The target is a response regulator receiver from Actinomycetota.

Target sequence: MTTVLLVDDHELIRSGLAAVIDLEDDLTVVGTAATVAAGLAAIAQLAPDVVVADLQLPDGTGLDIARAVRGENDSTGLVVLTMHSGDDQIFAAMEAGASGFVGKEAPAQEVVRTIRHAAVSPRSFVCSGLAEAMVRRVGAGTARLSDREHDVLLLLAEGLGTAAIAERLFMSESTAKSHLGHIYQKLGAANRAQALVTAMRIGLLSSVQPGT

Starting minibinder sequence: RSEFEAFLEELERAPGGISDEERERLRRAYEDPEEEPDISREELVRRVRRALRYGGFMEASAAAYVALRLPRPRALRVLSAYEEILAARPSRR

Predicted structure:
């Protein structure tokens, strides 16, 4: 029997969560709270297997609960609920040590599945749309390379030095160095190796790579 | 404050909210002057279980809330009206 604490200041939401959870033979609600402070007190008193916390609470956030619990232990499951799921909120929940992140408009069974996951694997973060959010994060971090900068990057990946790149692309060494500087700045790289590794991670270069 | 008014307030605070027209539709379902039908406890339980098992989170939440707090015939009418409101909303991607 997995024990669940609910922390949400919406009585409608608490009633729905409690009913959905109590329909399941392996889950039971052992308490509710409407604030961060009451939630933390209930966690200390009841030692629930899983805490389901609303992201927005009157005196703070469900992430405050997540961070506080993870400061004490790694065995308690932490599920964060939200009215609005943005990429930044997903990543903040993951960084706070949550086990799952679920929108309040999600199917009721998704909440149940996330609670079960949190009970078994409290340190493994799950969220619908996490992969898409990660792709968007990487894409937003990718500098848009000009066509010329992309040509330079490809030759850099082939192992050519600045002079060879300049010769191959019919430009001066000064111009080639300028393109490399812009590429490094756009990729956040301090050197050639970092630039190539970063470019591969974010999909600017193919998986077929010359020797590092 | 009545349990029905509390329900409306909670819906207004919930994801998606409710419009003024939707609020009035729910109020008409609750206040219907028609003779109260003899609704069995088993029929209400069956409707609530269907919402909890197969419904969206808001439908499940509303079903649980009204079943626990409103008289059975009113709970059923309000739940039915809310399910129609949700069904009329545009599909999401």
């Amino acid at each position: 029997m997995t024990t669940v604490l609910l922390v949400d200041d919406h009585e409608l939401i608490r009633s729905g969560l409690a009913a959905v959870i109590d329909l399941e033979d392996d889950l039971t609600v052992v308490g509710t709270a409407a604030t961060v402070a009451a939630g933390l007190a209930a966690i200390a008193q009841l030692a629930p297997d899983v805490v389901v916390a609303d992201l927005q609470l009157p005196d703070g956030t469900g992430l405050d609960i997540a961070r506080a619990v993870r400061g004490e232990n790694d065995s308690t499951g932490l599920v964060v609920l939200t009215m609005h799921s943005g990429d930044d909120q997903i990543f903040a929940a993951m960084e706070a040590g949550a086990s799952g992140f679920v929108g309040k408009e999600a199917p009721a069974q998704e909440v149940v599945r996330t609670i079960r996951h949190a009970a078994v694997s409290p340190r493994s973060f799950v969220c619908s749309g996490l992969a898409e959010a990660m792709v968007r994060r990487v894409g937003a971090g990718t500098a848009r390379l000009s066509d010329r900068e992309h040509d330079v990057l490809l030759l850099l990946a082939e192992g050519l030095g600045t002079a060879a790149i300049a010769e191959r692309l019919f430009m001066s060494e000064s111009t080639a160095k300028s393109h490399l500087g812009h590429i490094y700045q756009k990729l956040g790289a301090a050197n050639r190796a970092q630039a190539l590794v970063t470019a591969m991670r974010i999909g600017l270069l193919s998986s077929v790579q010359p020797g590092t | 404050r009545s349990e029905f008014e509390a329900f409306l307030e909670e819906l207004e605070r919930a994801p998606g909210g409710i419009s003024d027209e939707e609020r009035e539709r729910l109020r008409r379902a609750y206040e219907d002057p028609e003779e109260e039908p003899d609704i069995s406890r088993e029929e209400l339980v069956r409707r609530v279980r269907r919402a909890l098992r197969y419904g969206g989170f808001m439908e499940a939440s509303a079903a649980a809330y009204v079943a626990l707090r409103l008289p059975r015939p009113r709970a059923l009418r309000v739940l039915s009206a809310y399910e129609e409101i949700l069904a009329a909303r545009p599909s999401r991607r």

All structures and binding changes described here are computed rather than measured, and reflect how a predictive model judges each variant's interface.

## Variant 1: R13E

The R13E variant will presumably bind more weakly than its parent, the best design so far, which here is the starting sequence. The swap reverses a charge in the binder's first helix. Neither design can be placed reliably on the target, so contacts cannot explain the decline. R13 stays.

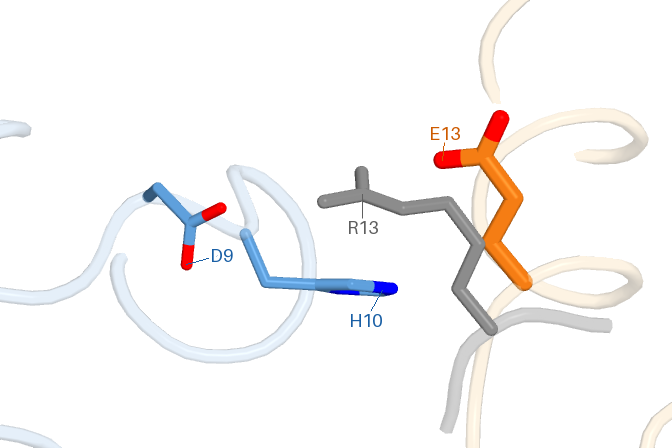
The R13E swap, with the old side chain in gray, the new one in orange, and target residues D9 and H10 in blue. Here and below, any dashes link polar atoms that lie close in one sampled model; the text follows the consensus of the predictions, so the two can differ.

## Variant 2: R13F and A64E

Consider R13F with A64E, a pair that tends to worsen predicted binding. An aromatic ring replaces a charge in helix 1, and an acid replaces a methyl group in helix 4. The binder's placement remains uncertain and the two effects cannot be separated. Neither swap is kept.

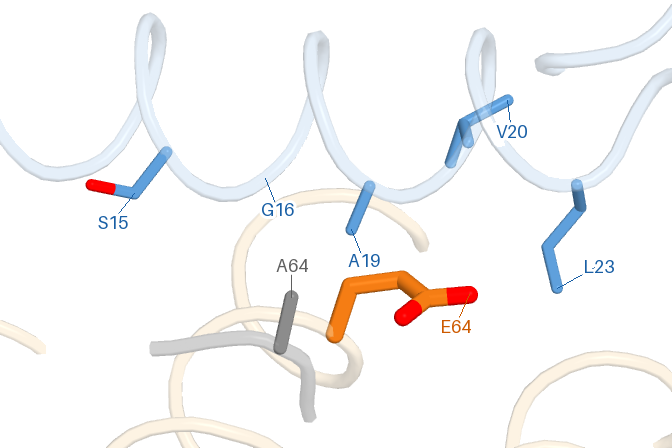
The A64E swap, shown with target S15, G16, A19, V20 and L23.

## Variant 3: F57W

With F57W, the modelled complex seems far more tightly bound. The parent has no dependable binding mode, whereas W57, in helix 4, now settles among target I13, L81, T82, M83, A106, A108 and V111. It also hydrogen bonds to the backbone of target G103, while its own backbone bonds to that of target A106.

Tryptophan offers a broader ring system than phenylalanine and adds an NH donor, which probably suits a largely hydrophobic pocket edged by exposed backbone. This variant becomes the parent.

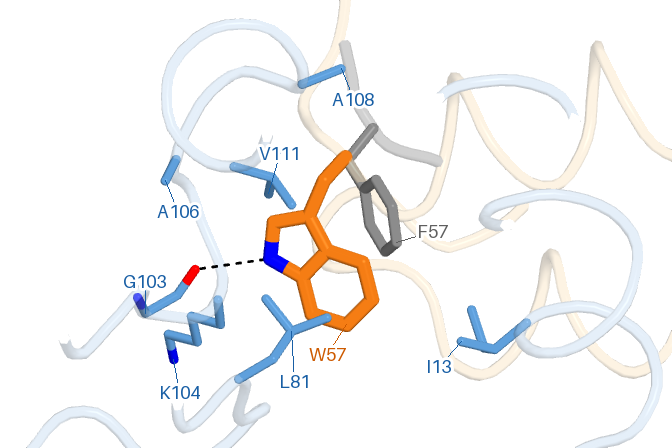
The F57W swap, shown with target I13, L81, G103, K104, A106, A108 and V111.

## Variant 4: M58R

The binder is next modified through M58R, and its predicted affinity falls sharply. In the parent, M58 follows the tryptophan in helix 4 and rests against target I13 and M83; with arginine, the complex is no longer well defined. These nonpolar partners likely accommodate a flexible methionine much more readily than a charged group. M58 is retained.

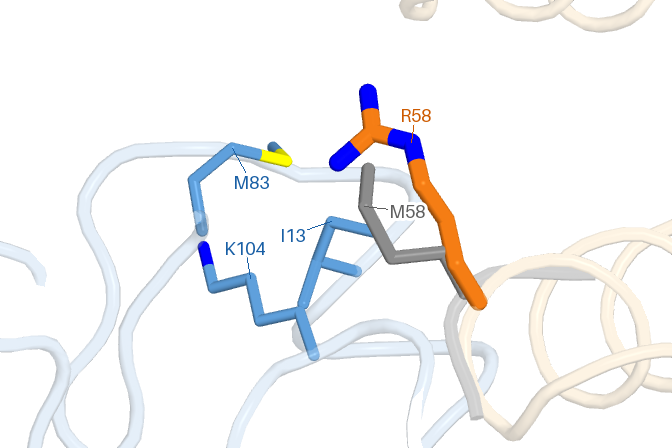
The M58R swap, shown with target I13, M83 and K104.

## Variant 5: P15Y, W57F, A64S and Y65H

Computed affinity following P15Y, W57F, A64S and Y65H turns out much lower. The parent's loop residue P15 lies against target K104 and E105, while in helix 4, W57 fills its pocket, A64 meets target G16, and Y65 covers target L12 and S15. The variant has no reliable placement. Undoing the tryptophan swap is a plausible cause, given variant 3, although the other changes may contribute. All four are discarded.

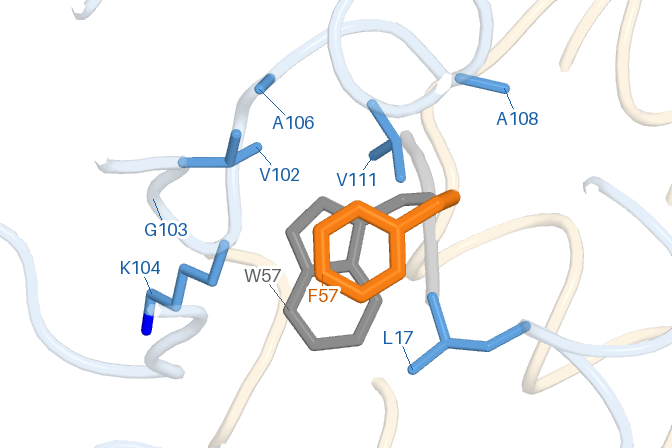
The W57F swap, shown with target L17, V102, G103, K104, A106, A108 and V111.

## Variant 6: P15K and G56H

The variant carrying P15K and G56H is expected to bind far more weakly than the parent. Both positions lie in binder loops, where P15 contacts target K104 and E105, and G56 grazes the target stretch from E105 to A108. After the swaps, no clear binding mode emerges. Proline restricts the backbone and glycine permits unusual turns, so replacing either could disturb the fit around the tryptophan pocket. The parent stands.

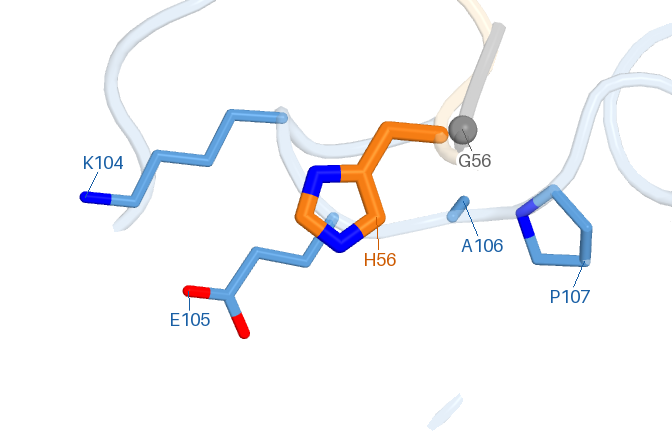
The G56H swap, shown with target K104, E105, A106 and P107.

## Variant 7: R69V and L86Y

Consider R69V and L86Y, which together greatly improve predicted binding. In helix 4, R69 only brushes target E11 and S15, whereas the compact V69 sits against S15. Position 86, in helix 5, makes no lasting target contact as either leucine or tyrosine. The contacts point toward the valine, though this pair alone cannot assign the credit. Both swaps pass into the new parent.

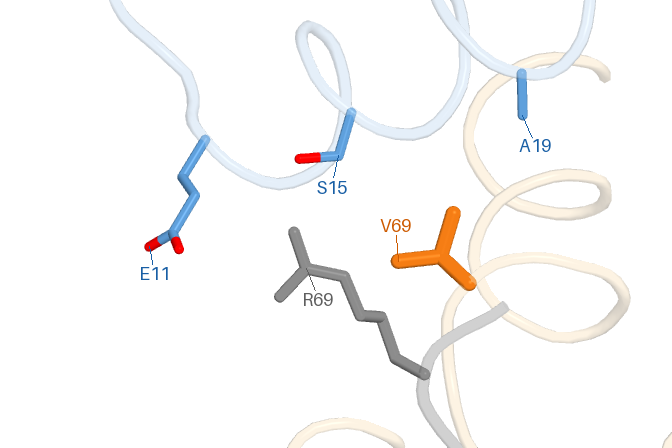
The R69V swap, shown with target E11, S15 and A19.

## Variant 8: E3D, E10Q, P15S and V69D

With E3D, E10Q, P15S and V69D, the modelled complex seems much more loosely bound. In helix 1, position 3 still lacks a stable target contact, and Q10 meets target L12 and I13 as E10 does. The new loop serine keeps contact with target K104 and hydrogen bonds to target E105, but D69 loses the valine's contact with target S15.

Elsewhere, binder R92 gains a salt bridge to target E105, while binder W57, A64 and L68 lose their packing against target T82, G16 and A19, respectively. The new polar bonds apparently fail to offset a looser helix 4. No single swap can be blamed, and none is kept.

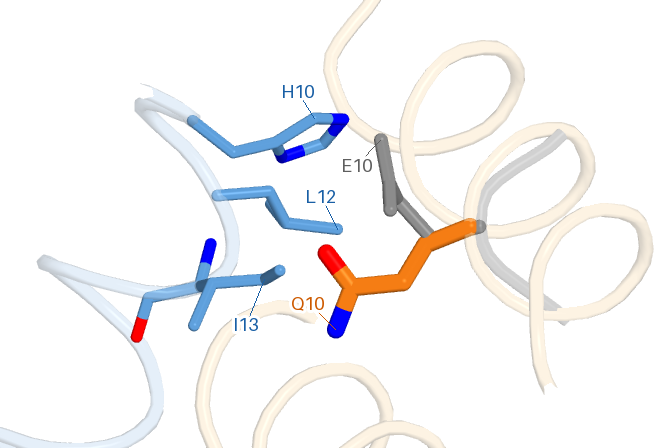
The E10Q swap, shown with target H10, L12 and I13.

## Variant 9: Y65F and V69R

Here the binder is modified through Y65F and V69R, and its predicted affinity drops steeply. In the parent, Y65 lies over target L12 and S15, and V69 also meets S15. Removing the tyrosine hydroxyl while restoring the long, charged arginine leaves the binder without a trustworthy position on the target. Either helix 4 change could be responsible on this evidence, and the parent is unchanged.

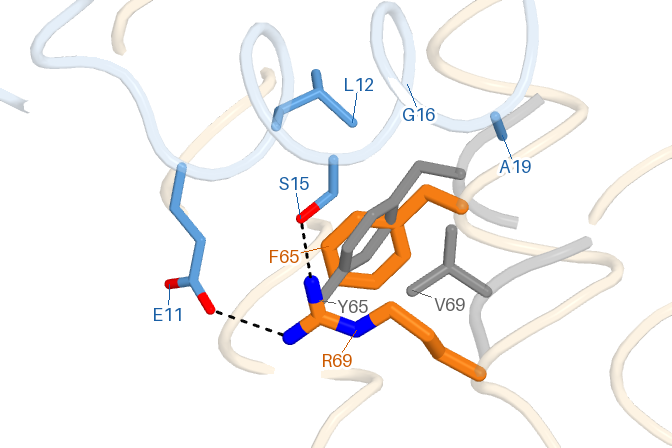
The Y65F and V69R swaps, shown with target E11, L12, S15, G16 and A19.

## Variant 10: R49Y

Predicted affinity following R49Y turns out far lower. R49, in helix 3, lies along target L23 and hydrogen bonds to its backbone. Tyrosine contacts target V20 and L23, and binder R46 now reaches L23 too, but the hydrogen bond disappears. The added packing seems a poor substitute for arginine's flexible reach to the backbone, so R49 remains.

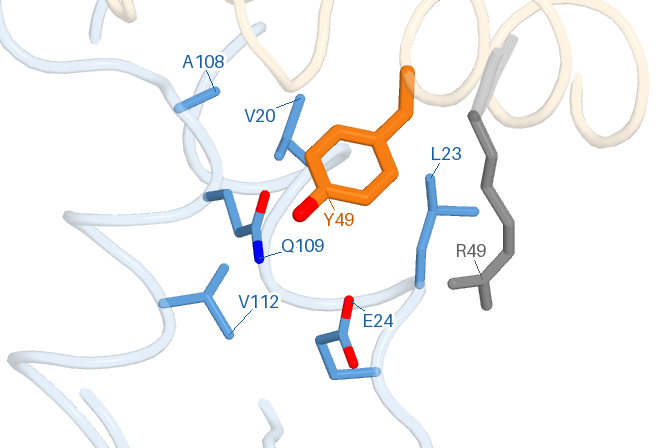
The R49Y swap, shown with target V20, L23, E24, A108, Q109 and V112.

## Variant 11: A64G and Y65F

The variant with A64G and Y65F is predicted to bind much more weakly than the parent. F65 preserves the ring's contacts with target L12 and S15. However, A64 fits closely against target G16, whereas G64 only skims G16, A19 and V20, and binder S61 also loses its contact with G16.

A target glycine leaves a shallow hollow that a methyl group can fill, and alanine stabilizes a helix better than glycine does. A64G is therefore the likelier cause, although it is not tested alone. The pair is dropped.

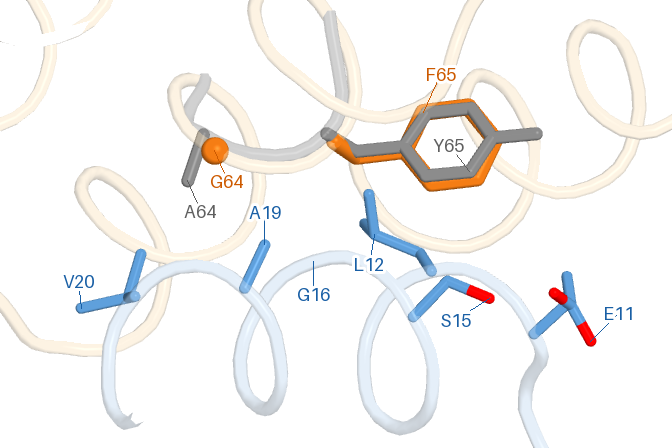
The Y65F and A64G swaps, shown with target E11, L12, S15, G16, A19 and V20.

## Variant 12: V69R

Consider V69R alone, which markedly worsens computed binding. Arginine exchanges the valine's packing against target S15 for a hydrogen bond to it and a salt bridge with target E11. Meanwhile, target I13 gains binder M58 as a partner and loses binder E10.

The new bonds look favorable and do not readily explain the loss; perhaps they fail to repay the cost of ordering and desolvating arginine. Because Y86 is still present, this reversal supports valine as a source of the gain in variant 7. V69 stays.

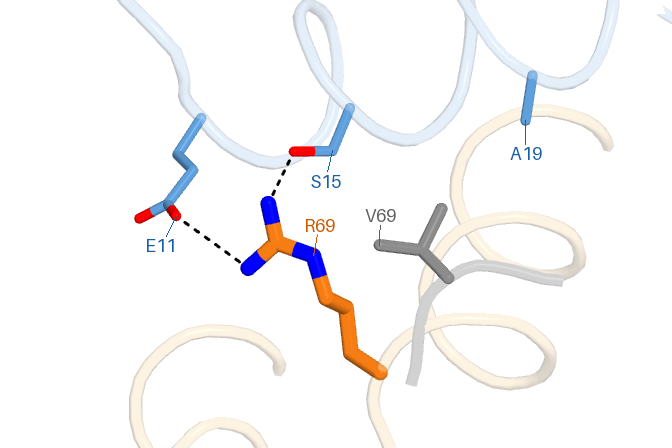
The V69R swap, shown with target E11, S15 and A19.

## Variant 13: E10D, R49I, A62M and Y65E

With E10D, R49I, A62M and Y65E, the predicted complex seems far more loosely bound. In the parent, E10 contacts target L12 and I13, R49 bonds to the target L23 backbone, A62 lightly touches target L12, and Y65 covers target L12 and S15. The variant's placement is unresolved. Isoleucine cannot supply arginine's hydrogen bond, aspartate has less reach, methionine may crowd the interface, and glutamate puts a charge beside a leucine. Any of these could matter, and all are rejected.

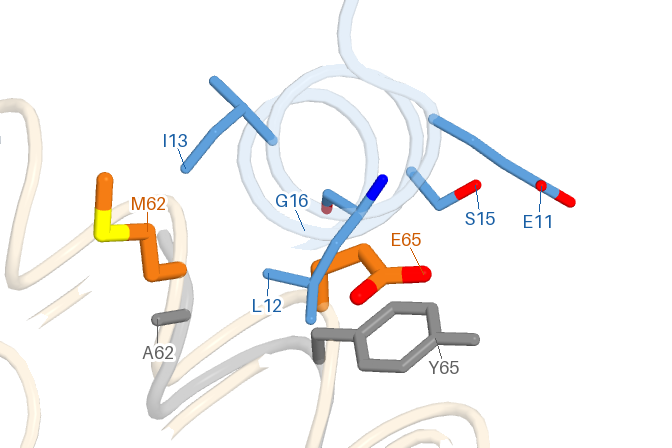
The Y65E and A62M swaps, with the variant laid onto the parent's pose beside target E11, L12, I13, S15 and G16.

## Variant 14: Y65F

When the binder is modified through Y65F alone, its predicted affinity holds roughly steady. Both rings rest on target L12 and S15, so the hydroxyl appears dispensable. This suggests that the losses in variants 9 and 11 stem mainly from V69R and A64G, respectively. With no clear gain, the parent keeps Y65.

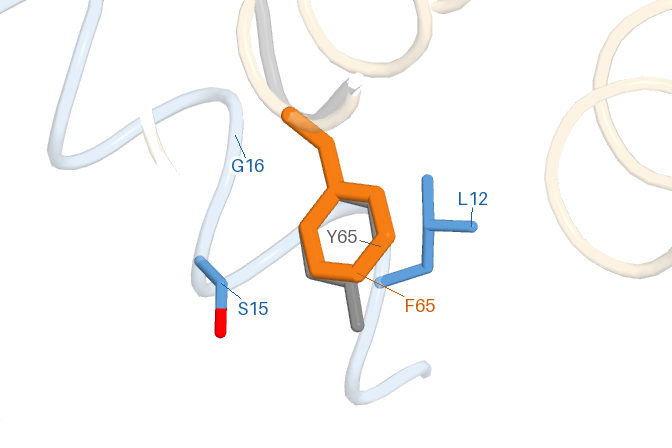
The Y65F swap, shown with target L12, S15 and G16.

## Variant 15: E10V, V45E, Y65F and V66I

Computed affinity following E10V, V45E, Y65F and V66I turns out higher. The swapped positions keep their partners: V10 meets target L12 and I13, E45 in helix 3 meets target L23, and F65 meets target L12 and S15. Position 66, in helix 4, still has no persistent target contact, and binder W57 loses its contact with target T82.

Valine may suit two hydrophobic neighbors better than glutamate does, but position 45 makes the opposite exchange beside a leucine, and the contacts do not settle the source of the gain. All four swaps are carried forward.

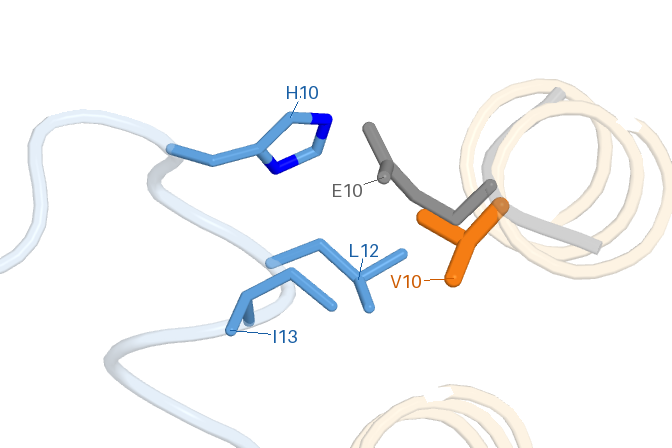
The E10V swap, shown with target H10, L12 and I13.

## The resulting design and the target's preferences

Variant 15 is the best design overall and is predicted to bind far better than the start, with a confidently modelled interface. It carries E10V, V45E, F57W, Y65F, V66I, R69V and L86Y.

Final sequence: RSEFEAFLEVLERAPGGISDEERERLRRAYEDPEEEPDISREELERRVRRALRYGGWMEASAAAFIALVLPRPRALRVLSAYEEIYAARPSRR

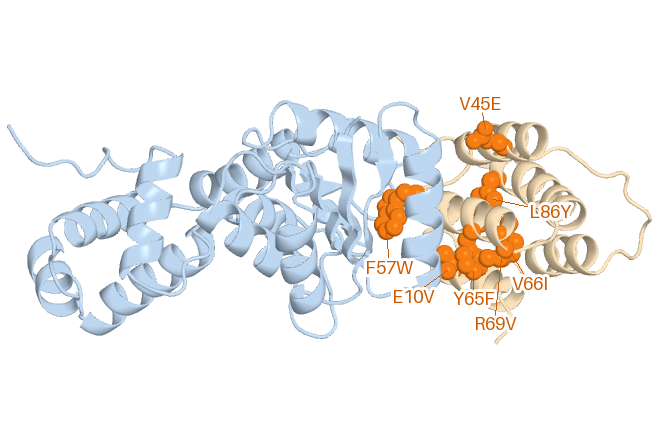
The whole final complex, with the target in pale blue, the binder in pale orange, and side chains that differ from the start as orange spheres.

The predictions favor an interface built on binder helix 4 and anchored by tryptophan at position 57. In the final model, W57 lies against target L81, K104, A106 and V111 and hydrogen bonds to the backbone of G103 and A106. Along the same helix, they favor nonpolar M58 against target M83, small S61 and A64 over target G16, and either tyrosine or phenylalanine at 65 against target L12 and S15. Compact valine is preferred to arginine at 69, although it is not among the final model's main contacts.

Around this core, the favored design keeps R49 bonded to the target L23 backbone, with E45 and L52 against target L23 and V20, respectively. Binder V10 covers target L12 and I13, binder R13 hydrogen bonds to target H10, and binder P15 rests on target K104 and E105.

The predictions disfavor phenylalanine at binder position 57, arginine at 58 or 69, tyrosine at 49 and glutamate at 13. Less directly, they argue against glycine at 64 and against replacing the loop residues P15 and G56. Overall, they favor close nonpolar packing and hydrogen bonds to the target backbone over additional salt bridges.